# Binding a helical patch on a response regulator

An isoleucine on a target helix lay at the centre of this site, flanked by proline, valine and leucine, with polar residues around the rim. The target was a response regulatory domain-containing protein from unclassified Candidatus Omnitrophota, possibly one domain of a longer chain, and the binder was a 67-residue minibinder.

Target sequence: MSRKSVLVVDDDEGLLKTIKPVLLINGYSVLTATTGEKGIQIAKRQKPDLIVLDVILPGIKGRQVCQKLKEDSTTHTIPVIFLTAKDSPDDVKAELAAGAISHITKPFTNQKLLDEVKKALGS

Starting binder: SIVEFYLSIIYRGLAEEALEYLVKYQPDYKKIFEELLRELKKSLSDEDFKDVSEYMHSLFEKAEKNQ

The predicted pose of the binder on its target:
Amino acid sequence: MSRKSVLVVDDDEGLLKTIKPVLLINGYSVLTATTGEKGIQIAKRQKPDLIVLDVILPGIKGRQVCQKLKEDSTTHTIPVIFLTAKDSPDDVKAELAAGAISHITKPFTNQKLLDEVKKALGS
Amino acid sequence: SIVEFYLSIIYRGLAEEALEYLVKYQPDYKKIFEELLRELKKSLSDEDFKDVSEYMHSLFEKAEKNQ
Repeated sequence: MSRKSVLVVDDDEGLLKTIKPVLLINGYSVLTATTGEKGIQIAKRQKPDLIVLDVILPGIKGRQVCQKLKEDSTTHTIPVIFLTAKDSPDDVKAELAAGAISHITKPFTNQKLLDEVKKALGS
Repeated sequence: SIVEFYLSIIYRGLAEEALEYLVKYQPDYKKIFEELLRELKKSLSDEDFKDVSEYMHSLFEKAEKNQ
């Protein structure tokens, strides 16, 4: 079936254990990664329809991950949503400059997550 | 149906609230919970259903402890 797939990149495994079933229940296929490097590998191999990406990751940071994805011809069209604790105008500008289409401020509700994912995938 | 009602809430991302109200207001809540799981399973692979079932059971146990 033509399910839309979502890759979620976050080093918080507890958060992933909440996000994954919420998305699965709503008809998405879900991939997860706990590092930015693994997220890039999965994005290249599996070509998800959307990436939800934590800004703060061990090692390579989320903005760098997004930048690398946008520079690679095989992944540059995949929309990226940041998960962030910061929503200042300067932080939003930095996220847009890295190529993300939007952001979700932590803490977030499941409804906010589902709304943003739906918007990013073109409803 | 009562199952469809709770499913509609779960699909909005409100599974925790749905199960809290289910346990609080429905005398047959254990049976309804099993029906909810059966409905969710219909659209999921076995592997994905394991993740969803674990999530739903954790919320259900929390709802039972809170009553």

That isoleucine, target Ile25, was initially surrounded by binder Ile10 and Tyr11 from helix 1, Leu40 from helix 3, and Val52 and Tyr55 from helix 4. All structures and outcomes here were computed, with the effect of each edit inferred from how a model rated the predicted interface. Every variant was built on the best design so far, the incumbent, and compared with it.

## The end of helix 1 and its loop

Leu14Ala left predicted binding essentially unchanged. The binder's loop leucine had rested against target Gln111, whereas alanine made no steady contact. This rim contact apparently contributed little, and the starting design remained the incumbent.

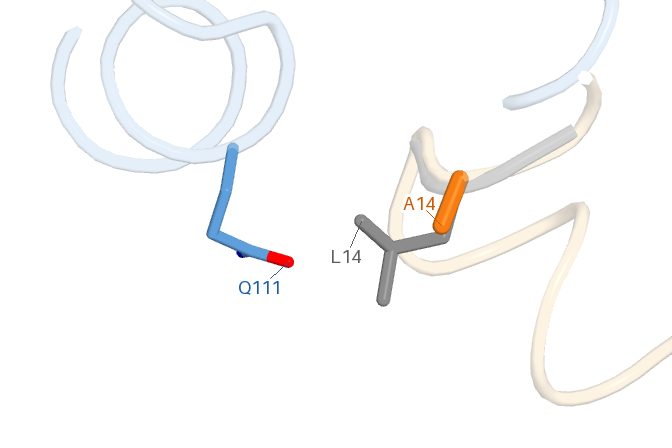
Leu14Ala beside target Gln111, with the old side chain in gray, the new one in orange and target residues in blue. Each close-up shows one of several predicted models, with close polar atoms joined by dashes; the discussion ignores those that don't recur across predictions.

Tyr11Lys improved predicted binding and became the incumbent. Tyrosine had packed against target Ile25 and made a backbone hydrogen bond to target Asn26; lysine kept only the hydrogen bond. Lost packing does not explain a gain, but a flexible, charged side chain may suit the boundary between a hydrophobic patch and water.

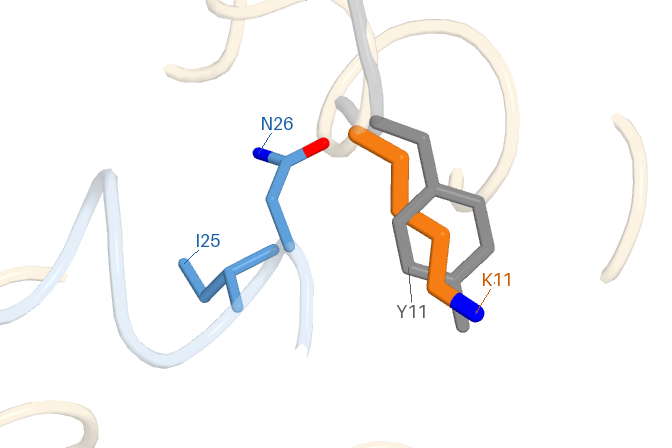
Tyr11Lys with target Ile25 and Asn26.

With Gly13Glu + Asp48Glu, predicted affinity decreased sharply, and the model could no longer place the binder reliably. Binder Gly13 had made a backbone hydrogen bond to target Asn110, while Asp48 had lain against target Leu24. Glycine allows loop conformations that other residues resist, and a longer acid might fit poorly beside leucine, so either edit could have been responsible.

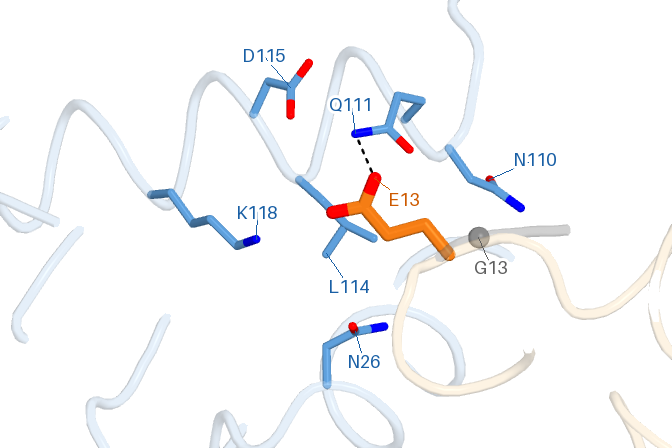
Gly13Glu near target Asn26, Asn110, Gln111 and Leu114.

## Around target Ile25

Leu40Val + Tyr55Phe ranked worse. The shorter valine only grazed target Ile25, where leucine had packed. In the incumbent, Tyr55 covered target Thr18, Pro21, Val22 and Ile25, but phenylalanine retained just Pro21 and Ile25. The Gly13 hydrogen bond and binder Asp51's packing on target Lys20 also disappeared. Both edits trimmed side chains, plausibly loosening the fit.

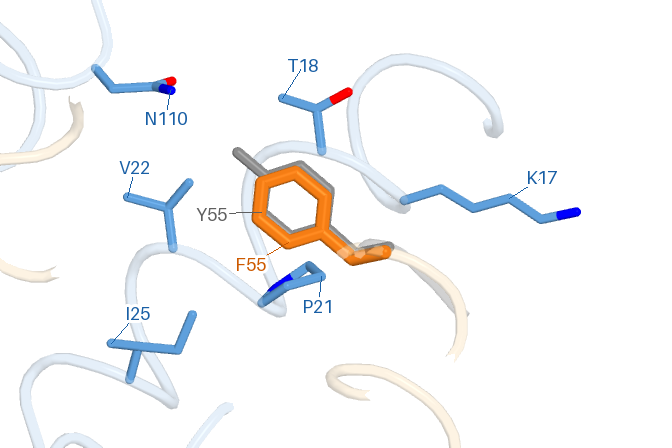
Tyr55Phe among target Thr18, Pro21, Val22, Ile25 and Asn110.

The modelled interface also deteriorated with Ile10Asn + Arg12Leu. Isoleucine had packed on target Ile25, whereas polar asparagine merely brushed it and Asn26. Position 12 stayed marginal, skimming target Gln111 and Leu114 and now Asn26 too. Binder Tyr55 gained a hydrogen bond to target Asn110, while Asp51 lost its packing on Lys20. Poorer hydrophobic cover is a possible cause, though neither edit was tested alone.

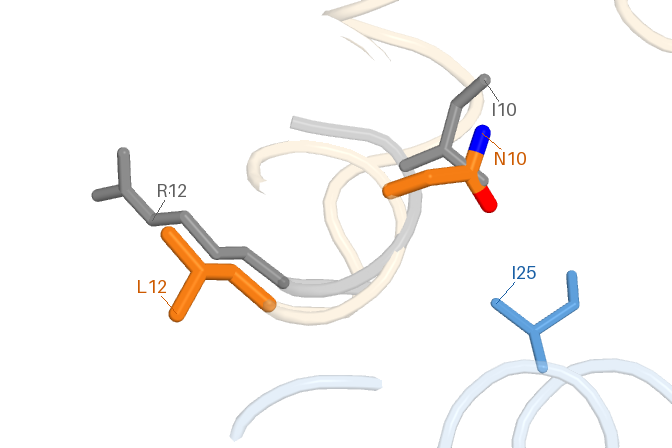
Ile10Asn + Arg12Leu with target Ile25.

Lys11Tyr + Arg12Ile reduced predicted binding. The restored tyrosine packed on target Ile25 again and kept the backbone bond to Asn26, while isoleucine, like arginine, scarcely reached target Gln111 and Leu114. This agreed with the earlier preference for lysine, although losing the charge at position 12 may also have mattered.

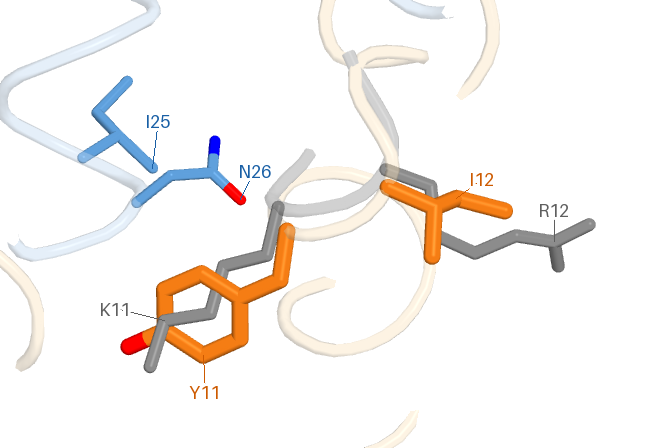
Lys11Tyr + Arg12Ile with target Ile25 and Asn26.

## Helix 4

Tyr55Ile was predicted to impair binding severely, leaving no dependable binding geometry. The binder's tyrosine had spread across target Thr18, Pro21, Val22 and Ile25. Isoleucine is hydrophobic too, but it is short and branches near the backbone, so it probably could not replace a broad ring lying against proline and its neighbours.

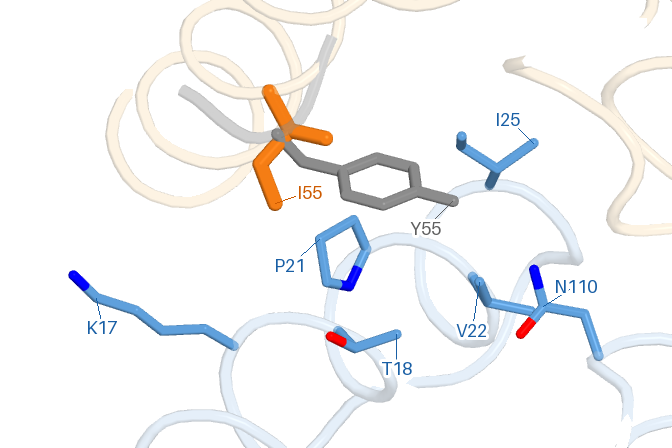
Tyr55Ile facing target Thr18, Pro21, Val22 and Ile25.

Asp51Asn + Val52Gln ranked far worse, and the binder's placement became uncertain. Asp51 had packed against target Lys20 and formed a salt bridge with it, while Val52 had nestled among target Pro21, Leu24 and Ile25. The pair removed a complementary charge and put a polar amide into a hydrophobic site; their separate costs are unknown.

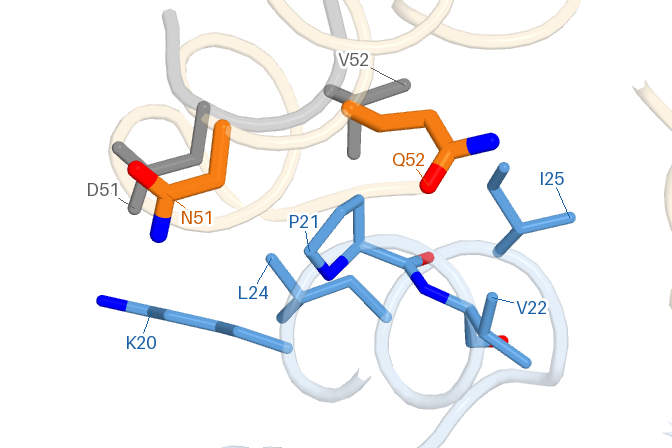
Asp51Asn + Val52Gln laid onto the earlier design's pose, with target Lys20, Pro21, Leu24 and Ile25.

Predicted affinity held about level with Ser53Ala. Alanine generally favors helices, but neither side chain made steady contact with the target, and the edit was not retained.

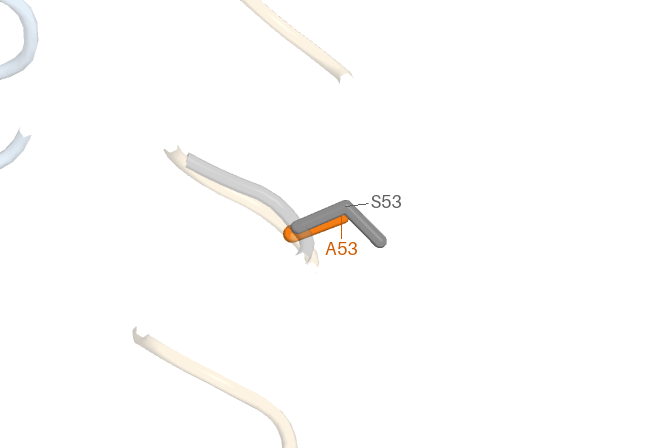
Ser53Ala, with no target residue close enough to draw.

Lys62Glu likewise ranked alongside the incumbent and was set aside. Both residues stayed clear of the target, which probably explains why even a charge reversal made so little difference.

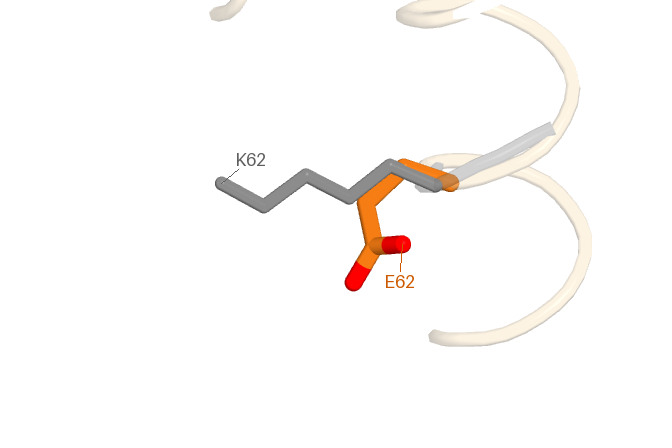
Lys62Glu, with no target residue within drawing range.

## The side chains flanking Ile25

Predicted affinity decreased with Lys11Leu. Leucine added packing on target Ile25 and preserved the backbone bond to Asn26, just as tyrosine had. Both thus made more contact than lysine yet ranked below it, suggesting that this binder position benefits more from charge or solvation than from extra hydrophobic surface.

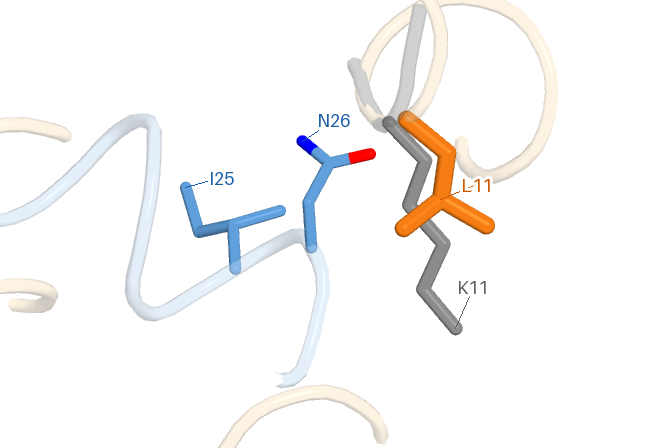
Lys11Leu next to target Ile25 and Asn26.

Leu40Phe + Val52Ile greatly reduced predicted binding, and no trustworthy arrangement of the complex emerged. Binder Leu40 and Val52 had both pressed on target Ile25, with Val52 also meeting Pro21 and Leu24. The replacements remained hydrophobic but were larger, so crowding at one or both positions is a reasonable inference.

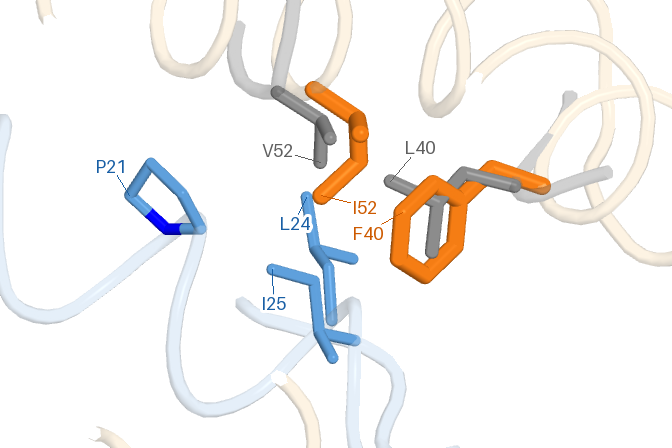
Leu40Phe + Val52Ile around target Pro21, Leu24 and Ile25.

## The binder's loops and helix 4

Gln26Glu + Ser58Ala improved predicted binding greatly, and both edits joined Lys11 in the new incumbent. Neither binder position, one in a loop and one in helix 4, touched the target steadily before or after, so contacts do not explain the result. Alanine might have steadied the helix, or glutamate might have improved the charge balance, but neither can be credited separately.

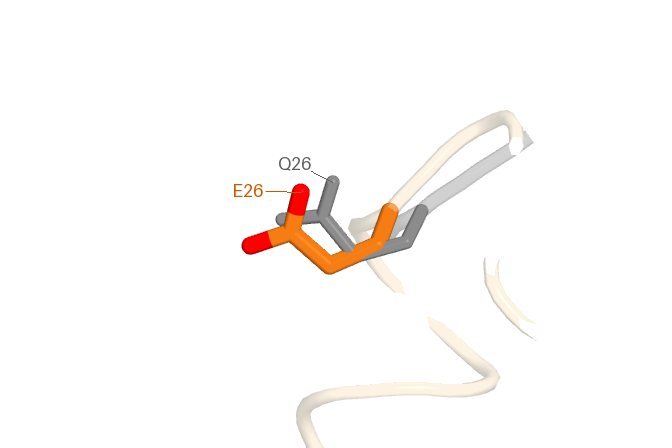
Gln26Glu in the binder, with no target residue near enough to show.

With Leu44Tyr, the modelled interface deteriorated badly and the binder lacked a well-defined position. The loop leucine had packed against target Leu24. Tyrosine's longer, rigid ring and polar hydroxyl probably fitted poorly into this aliphatic contact.

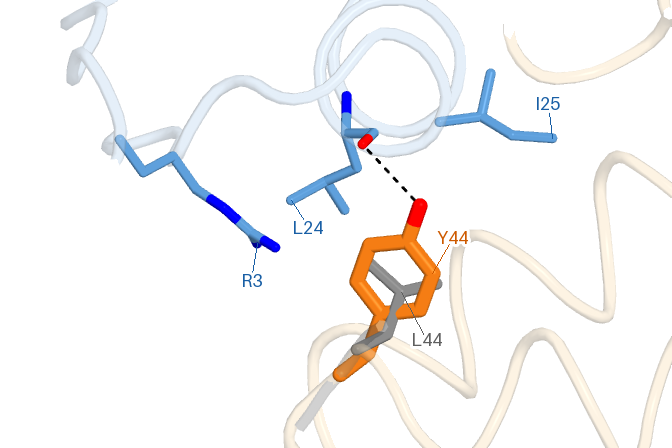
Leu44Tyr near target Arg3, Leu24 and Ile25.

Gly13Glu + Tyr55Val ranked far worse, again without a reliable docking arrangement. The edits replaced the glycine bonded to target Asn110 and the ring covering Thr18, Pro21, Val22 and Ile25. Given the result with isoleucine at position 55, the still smaller valine could have sufficed to cause the drop, leaving the role of Gly13Glu unresolved.

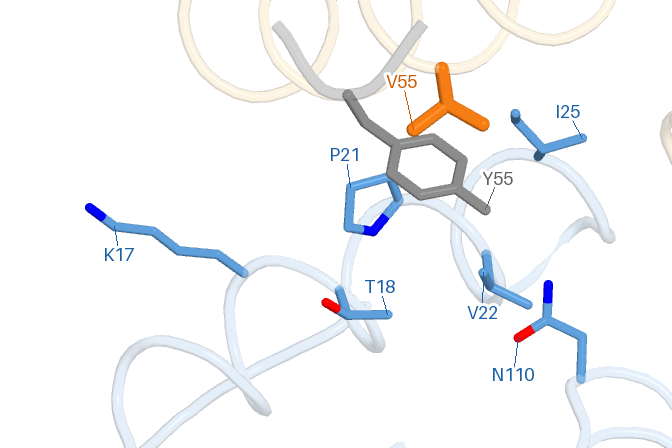
Tyr55Val opposite target Thr18, Pro21, Val22 and Ile25.

Arg12Gln + Tyr55Trp increased predicted affinity, and both edits were kept. Glutamine, like arginine, only skimmed target Gln111 and Leu114. Tryptophan packed on target Pro21, Val22 and Ile25 but gave up Thr18. Binder Lys11 now packed on Ile25 while Ile10 ceased to, and the Gly13 hydrogen bond to target Asn110 was lost. The broad indole may have covered the hydrophobic patch better, although the glutamine could share the credit.

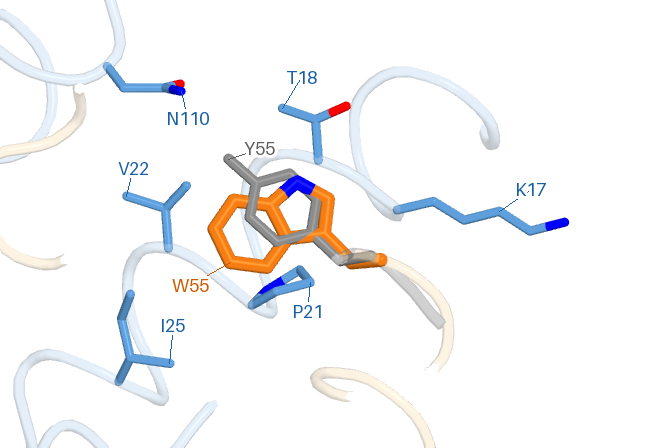
Tyr55Trp with target Thr18, Pro21, Val22 and Ile25.

## What the target asks of a binder

That last variant was the best overall, carrying Tyr11Lys + Arg12Gln + Gln26Glu + Tyr55Trp + Ser58Ala. It ranked far better than the start, and its interface was predicted with confidence.

Final binder: SIVEFYLSIIKQGLAEEALEYLVKYEPDYKKIFEELLRELKKSLSDEDFKDVSEWMHALFEKAEKNQ

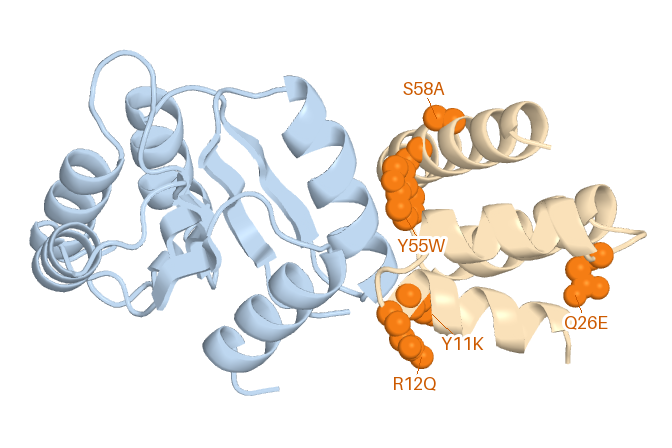
The final complex, with the target in pale blue, the binder in pale orange and side chains that differ from the start as orange spheres.

The predictions favor close hydrophobic cover of target Pro21, Val22, Leu24 and Ile25. That means a large aromatic at binder position 55, tryptophan or tyrosine, supported by leucines at 40 and 44 and a compact valine at 52. At the rim, they favor lysine at 11, where a backbone hydrogen bond reached target Asn26. The best design also kept Asp51 paired with target Lys20, Asp48 against Leu24 and a backbone bond from Ser43 to target Arg3. Leu14 appeared dispensable, while Glu26 and Ala58 helped as a pair without touching the target.

The clearest edits to avoid are a short branched side chain at 55, tyrosine at 44, and leucine or tyrosine at 11. On the less certain evidence of paired edits, the predictions also discourage resizing Leu40, enlarging Val52 or making it polar, neutralizing Asp51 and replacing Gly13 with glutamate.